Target, a VRR-NUC domain-containing protein: MSFRRAAKVDDNQKQVVALFRKHGWYVLIISQLKNCCDIIVSKRGVTIAIEIKDGKKPPSGRKLSEGELKFKSEWQGLYELVVCDEDVININNKSFEK

Starting binder, a 79-residue minibinder: SEAERLLARMRALVENGGSERQIQRVFARILRQLQRNAARRNGRNPRSFDLEELSPEEQRLLLAAIRLRLEYGRRRRAQ

Here is the predicted structure of the unmutated complex.
Amino acid sequence: MSFRRAAKVDDNQKQVVALFRKHGWYVLIISQLKNCCDIIVSKRGVTIAIEIKDGKKPPSGRKLSEGELKFKSEWQGLYELVVCDEDVININNKSFEK
Amino acid sequence: SEAERLLARMRALVENGGSERQIQRVFARILRQLQRNAARRNGRNPRSFDLEELSPEEQRLLLAAIRLRLEYGRRRRAQ
């Protein structure tokens, strides 16, 4: 993931969504909702709230906003921050471990 | 509708202290039902969809389900 592709959240989101779908996850896109995560993914009864950030920015640009932190703290379920394709692969692999 | 029935079940689970697994499963069923309804209307079978593919009533049901999921989490945190 290149630093030079910062700020194109829609493109990064589309790539992340496509990769989750490729791995058999059901994807609901809710990034238009205020104070919610970007997508919710579900597979075999496992449901995960996903926040998508652009890894092109400095570490401060990958921080969760106040609203995102509130959502995460209230969700209390499975929650992952995704900044690159490898995060999706890791989530898929670990979700069904013993 | 089926989504409304599932939402009522989810509300009962939240009120009666249902398990995380029960909440995850009913929430996933609501999402799948909304997506099936949208796919049927559009003649497609997508594995992903966004809010624009849902009717206004379905958007309200989705929001209600999300609020219930968050309420469940808040109750767990308070314990």

The site centred on the target's strand residues Y26 to I29, I40 and T47, flanked by loop residue L33 and a helical patch from F71 to W75. The starting binder met it with its second and third helices and the loop between them, which paired backbone to backbone with target V27 and I29.

All structures and outcomes here were computed from models of the interface, not measured. Each candidate was built on the best design so far, the baseline, and compared with it.

## Candidate 1

With A28V and R74W in the binder, predicted binding worsened sharply. Binder A28, in helix 2, had grazed target S42 and T47, while R74, in helix 3, had formed a salt bridge with target E74. Tryptophan cannot supply that positive charge, a plausible cost, but the model found no reliable placement for this candidate.

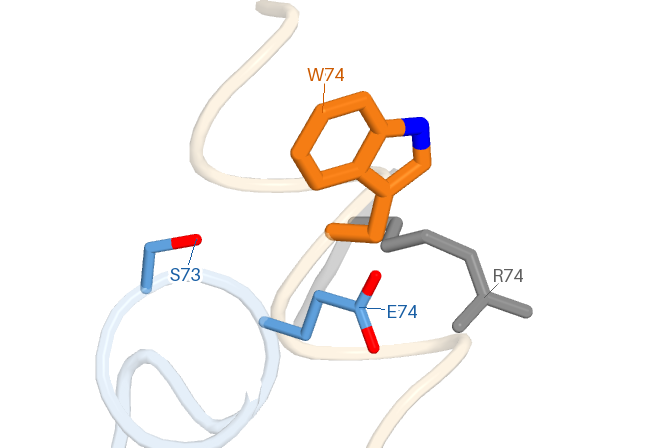
R74W laid onto the earlier pose near target S73 and E74, with the old side chain gray, the new one orange and target residues blue. The close-ups each come from a single predicted structure, whose polar contacts are dashed; the discussion ignores those that don't recur across predictions.

## Candidate 2

Scoring S48T, E52D and R77K suggested poorer binding. In the binder's loop, T48 extended serine's contact with target V27 to V17, R21 and I29, and hydrogen-bonded to R21. Binder D52 still only brushed target Q32, and K77 kept arginine's contacts with target S73 and Q76. These contacts did not explain the decline.

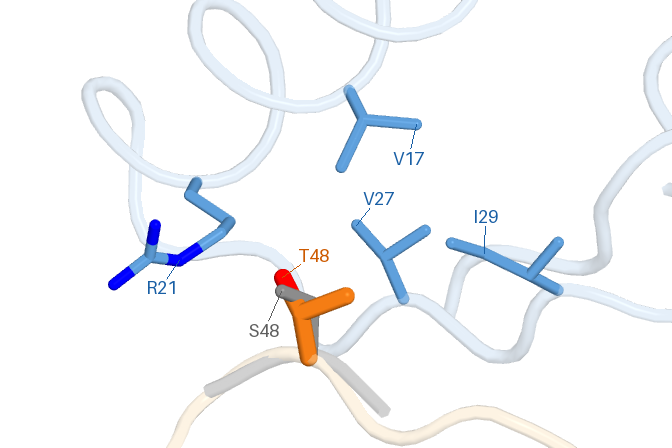
S48T beside target V17, R21, V27 and I29.

## Candidate 3

The R47D, R69P and L70W variant was predicted to be an impaired binder, and it docked differently. Binder position 47 lost its hydrogen bonds to the backbone of target G24 and V27. Binder R69 and L70 had both rested against target W75, but P69 now met target Y26 and W70 met target T47. Proline disrupts helices and tryptophan needs room, so either could have unseated helix 3.

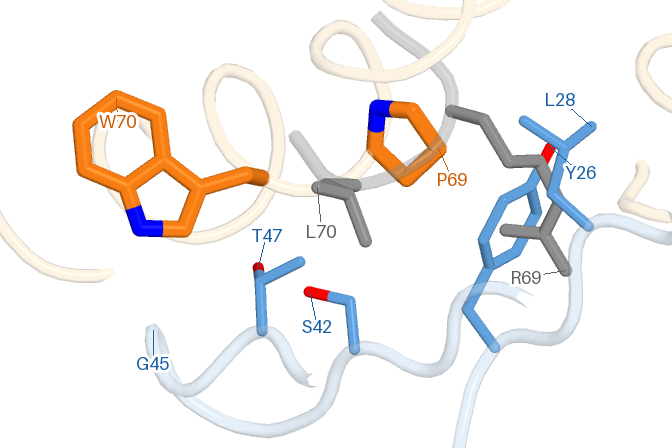
L70W and R69P, with the old binder laid onto the new pose, near target Y26, L28, S42, G45 and T47.

## Candidate 4

Following F27I, S48T and R69Q, the binder was expected to bind far more weakly, and its position became uncertain. Besides changing the loop serine, the edits removed an aromatic ring lying against target I40, T47 and W75, and an arginine hydrogen-bonded to that tryptophan's backbone. The shorter replacements may have fallen short of these partners.

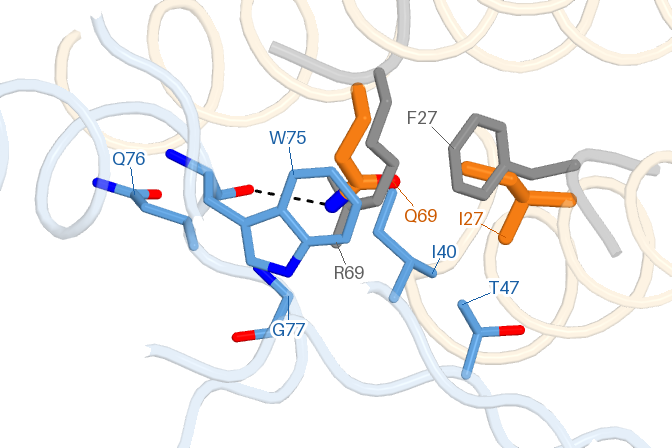
R69Q and F27I with target I40, T47, W75, Q76 and G77.

## Candidate 5

L51E together with R69L was expected to weaken the complex greatly, and no dependable model emerged. Binder L51 had leaned on target L33, a nonpolar neighbour poorly suited to glutamate. At binder position 69, leucine could not offer arginine's side-chain hydrogen bond to the backbone of target W75. Either change may have mattered.

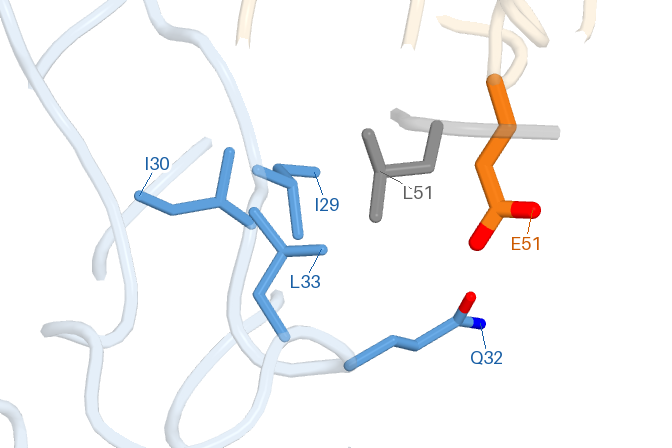
L51E laid onto the earlier pose near target I29, I30, Q32 and L33.

## Candidate 6

For F27Y, F49N and L51M, the predicted verdict was much worse binding, again without a trustworthy pose. Tyrosine added a hydroxyl to the ring facing target I40 and W75, asparagine removed the ring that had covered target L28, and methionine altered the side chain facing target L33. Extra polarity at greasy contacts was a possible cause.

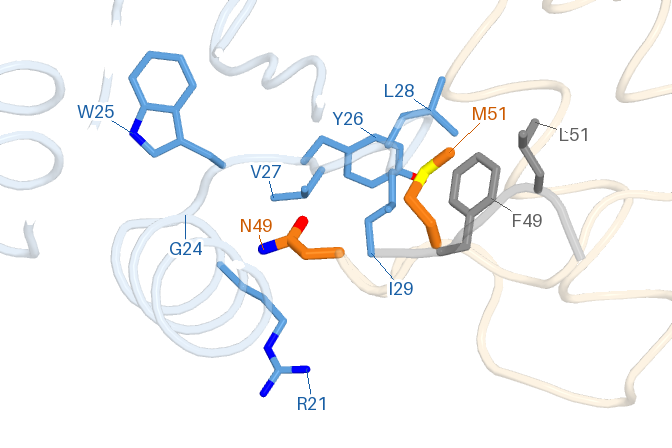
L51M and F49N laid onto the earlier pose near target R21 and G24 through I29.

## Candidate 7

Scoring Q24D, E52A and L63V suggested far better binding. In helix 2, D24 settled against target T47, which glutamine had only skimmed. Binder V63 kept leucine's contact with target L33, and A52 stayed at the fringe of target Q32.

Nearby, binder D50 gained a hydrogen bond to target Q32 and binder I66 reached target I30. Three shorter side chains may have let the binder seat more closely, though none could be credited alone. This candidate became the baseline.

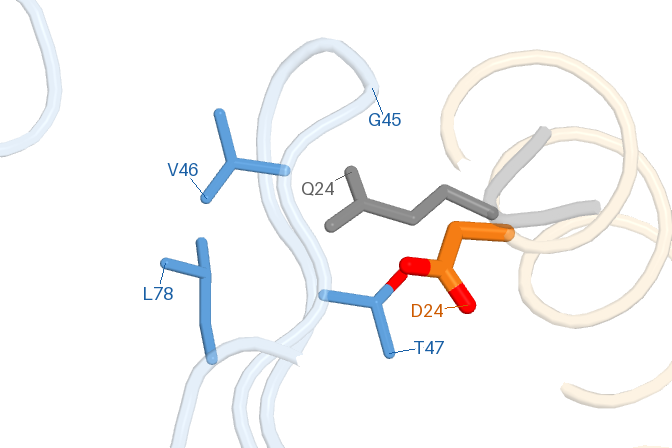
Q24D beside target G45, V46, T47 and L78.

## Candidate 8

The variant carrying R47Q, S48E and R69E was rated a severely impaired binder in the prediction, which could not place it reliably. Binder R47 and S48 had lain along target R21, G24, Y26 and V27. At position 69, glutamate replaced a hydrogen-bond donor with an acceptor, probably a poor partner for the backbone carbonyl of target W75.

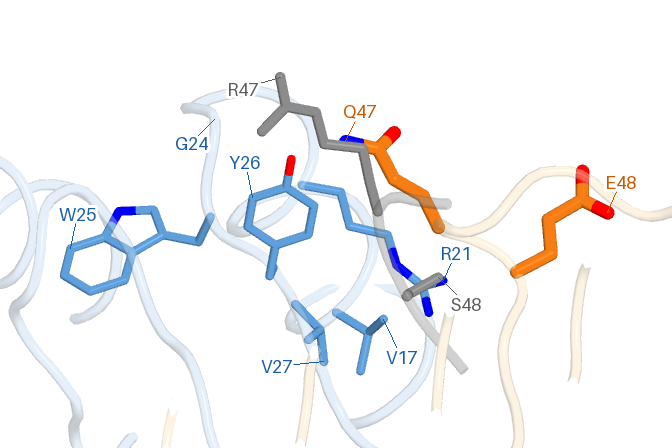
R47Q and S48E with target V17, R21 and G24 through V27.

## Candidate 9

Following R32K and R77M, the binder was modelled as binding more weakly. Binder K32 still lay against target Y26. M77 kept the contact with target Q76 but lost arginine's hydrogen bonds to target S73, which methionine's side chain cannot donate. That loss may have contributed, although contacts also shifted in helix 2 and the loop.

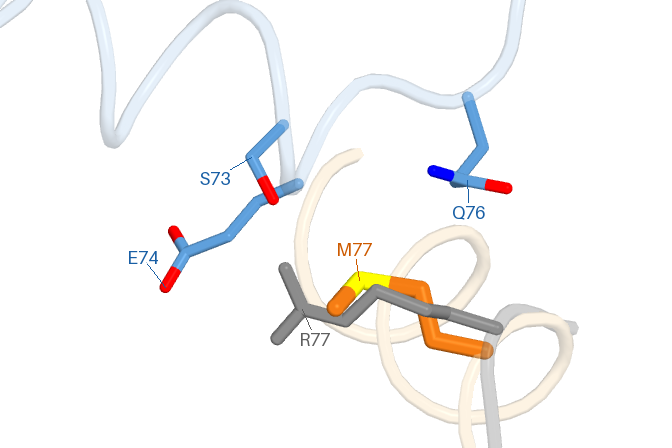
R77M beside target S73, E74 and Q76.

## Candidate 10

D24Y with A28S was expected to weaken the complex substantially. Binder Y24 kept the contact with target T47 and added a hydrogen bond to its backbone, while S28 hardly reached it. Elsewhere, binder R47 and R69 lost their bonds to the backbone of target G24 and W75, and binder D50 left target I29. The bulky tyrosine may have gained its bond by displacing the rest of the binder.

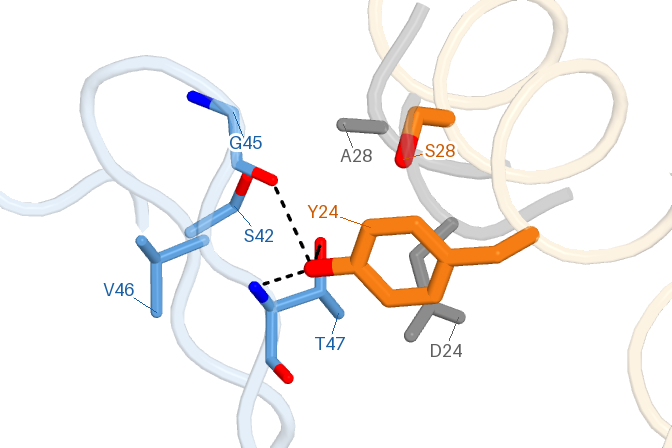
D24Y and A28S near target S42, G45, V46 and T47.

## Candidate 11

With A28M and L51G, predicted binding improved. Where alanine had scarcely reached the target, M28 stretched across target L28, I40, S42 and T47. A long, flexible, nonpolar side chain seemed well suited to that strand surface.

Binder G51 gave up leucine's contacts with target F3 and L33 and its backbone pairing with I29, but formed a backbone hydrogen bond to target Q32. Binder Q59 and L62 took up contact with target F3. Both edits entered the baseline.

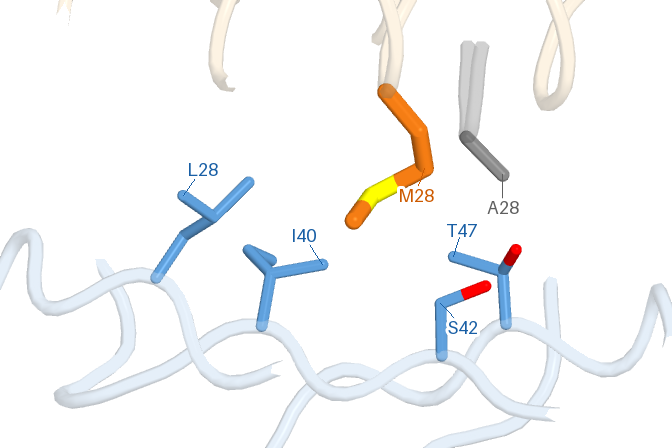
A28M with target L28, I40, S42 and T47.

## Candidate 12

Scoring S48T and Y72W suggested essentially unchanged binding. Binder T48, like serine, only grazed target R21. In helix 3, W72 reached target Q76, where tyrosine had made no lasting contact, but hydrogen bonds from binder G51 to target Q32 and from R77 to the backbone of target S73 disappeared. Gain and loss may have cancelled, and the baseline stayed.

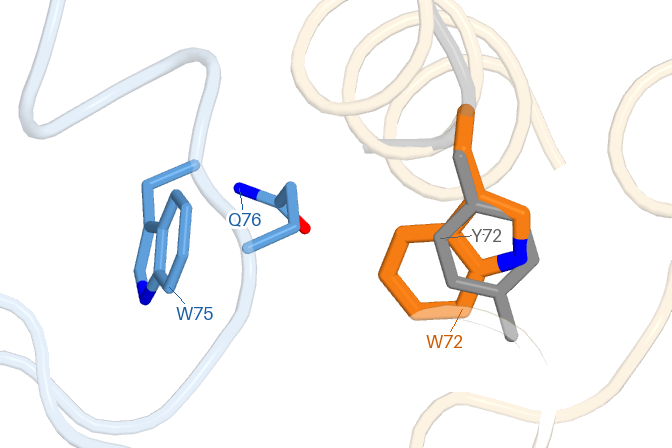
Y72W beside target W75 and Q76.

## Candidate 13

The R47F, S48A and Q59R variant was predicted to be a roughly equivalent binder. By now, binder positions 47 and 48 only brushed target R21. F47 made no stable contact and A48 remained marginal, while R59 lay against target F3 as glutamine had. Little seemed to depend on these side chains here, and the edits were not kept.

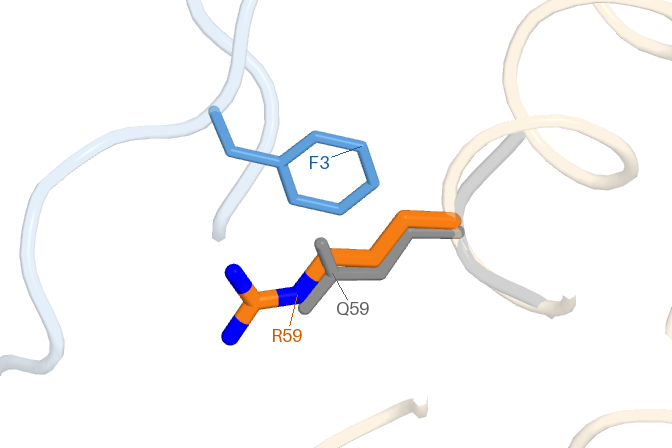
Q59R beside target F3.

## Candidate 14

Following R32Y, Q59I and R69E, the binder was expected to bind much more weakly, with no convincing docked structure. Binder R32 had rested on target Y26 and L28, and Q59 on target F3. Glutamate again removed the donor facing the backbone of target W75, a recurring suspect, though the other edits could have shared the blame.

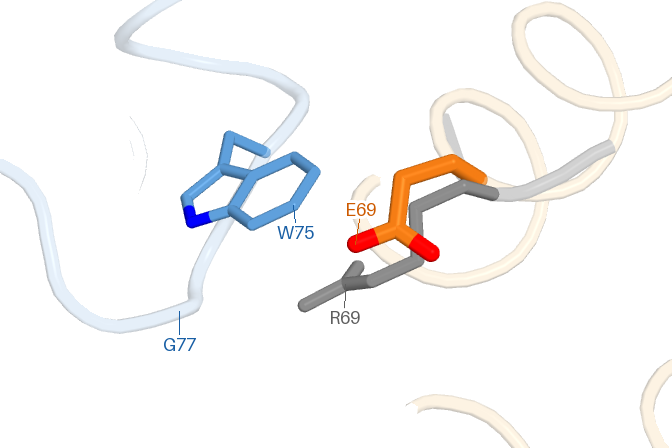
R69E laid onto the earlier pose near target W75 and G77.

## Candidate 15

E20W, D24T and G51N were expected to weaken the complex markedly. In helix 2, W20 lay against target Q76 and G77, which glutamate had barely reached, and T24 stayed on target T47. However, binder N51 lacked glycine's backbone bond to target Q32, binder M28 left target S42, and binder Q59 and L62 left target F3. The new bulk may have shifted the binder off more useful contacts.

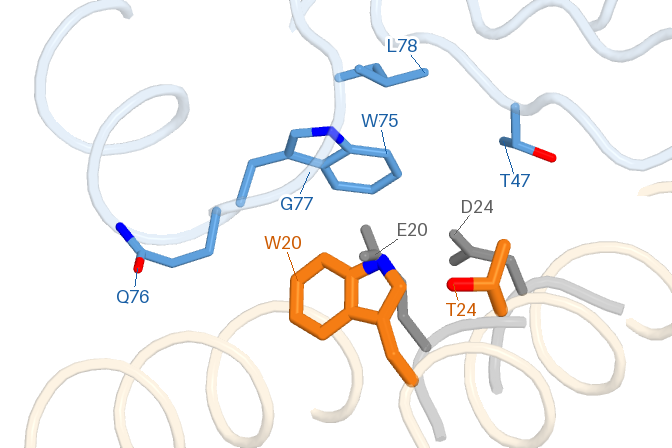
E20W and D24T near target T47 and W75 through L78.

## Candidate 16

For E20L and R69W, the computed verdict was far poorer binding. Binder L20 gained a firmer contact with target Q76. W69 lay against target W75 and G77 but lacked arginine's hydrogen bond, while binder D24 and M28 lost target T47 and I40, respectively. Aromatic packing apparently did not make up for these losses.

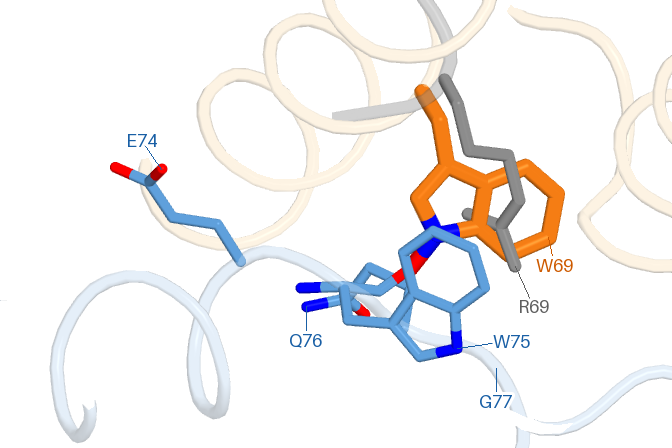
R69W beside target E74, W75, Q76 and G77.

## Candidate 17

Scoring L6I, F49I and R67E suggested better binding. Position 6, in helix 1, stayed away from the target. In the loop, I49 just brushed target L28, where phenylalanine no longer made a stable contact, and E67 lost arginine's faint touch on target M1.

The gain was probably indirect. Binder L31 reached target I40, Q35 returned to target Y26, and G51 regained backbone pairing with target I29, although binder L62 and I66 lost contacts with target F3 and I30. All three edits were carried forward.

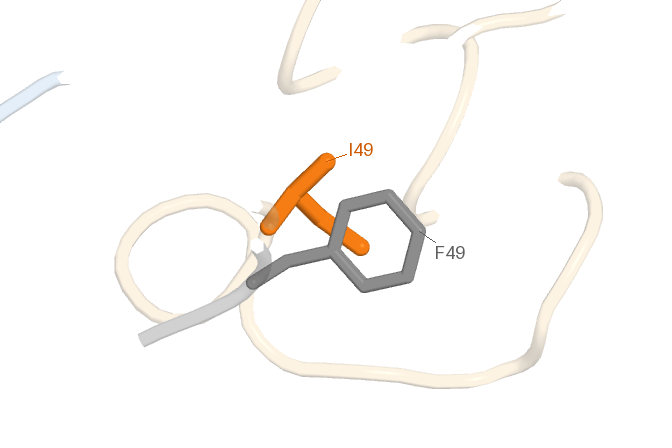
F49I, with no target residue close enough to be drawn.

## Candidate 18

The R32K, Q59I and L70N variant was predicted to be a badly impaired binder. Binder K32 stayed on target Y26, but I59 could not keep the hydrogen bond glutamine had come to make with target Q32. Binder L70 had nestled against target F71, E74 and W75, whereas N70 retained only E74, probably because a small amide suits aromatic neighbours poorly. Binder R74 also lost its salt bridge, and M28 left target I40.

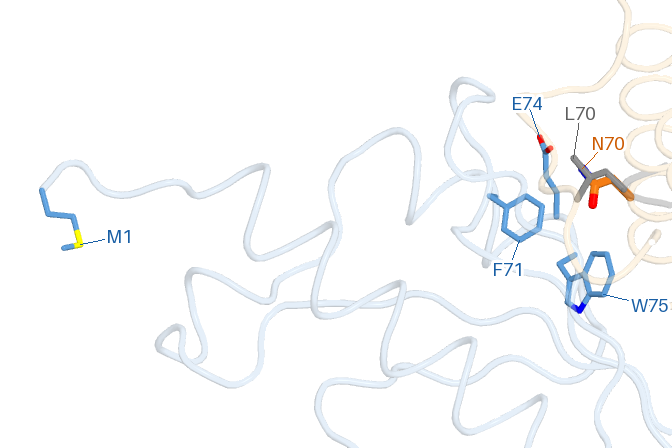
L70N near target M1, F71, E74 and W75.

## What this target wants

The best design was candidate 17, carrying L6I, Q24D, A28M, F49I, L51G, E52A, L63V and R67E. It had a confidently modelled interface and was predicted to bind far better than the start.

Final binder: SEAERILARMRALVENGGSERQIDRVFMRILRQLQRNAARRNGRNPRSIDGAELSPEEQRLLVAAIELRLEYGRRRRAQ

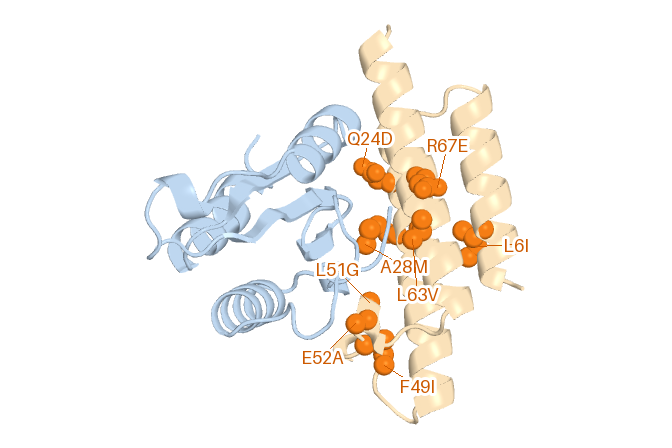
The final complex, with the target pale blue, the binder pale orange and side chains that differ from the start as orange spheres.

Because edits always came in groups, each single-position preference is an inference. In binder helix 2, the predictions favor nonpolar F27, M28 and L31 around target I40, a compact D24 against target T47, and R32 and Q35 along target Y26. In the binder's loop, they favor small G51 and A52, with the backbone bonding to target I29 and Q32.

In binder helix 3, they favor nonpolar L62, V63 and I66 against target I30, L33 and C36, and L70 against target F71 and W75. Polar side chains complete this face: Q59 bonds to target Q32, R69 to the backbone of target W75, R74 to target E74, and R77 to target S73. Every candidate that replaced binder R69 fared worse.

The predictions argue against removing those arginines, adding polarity at binder positions 27 or 70, and adding bulk at 20 or 24. A new local contact was a poor guide when established ones were lost elsewhere.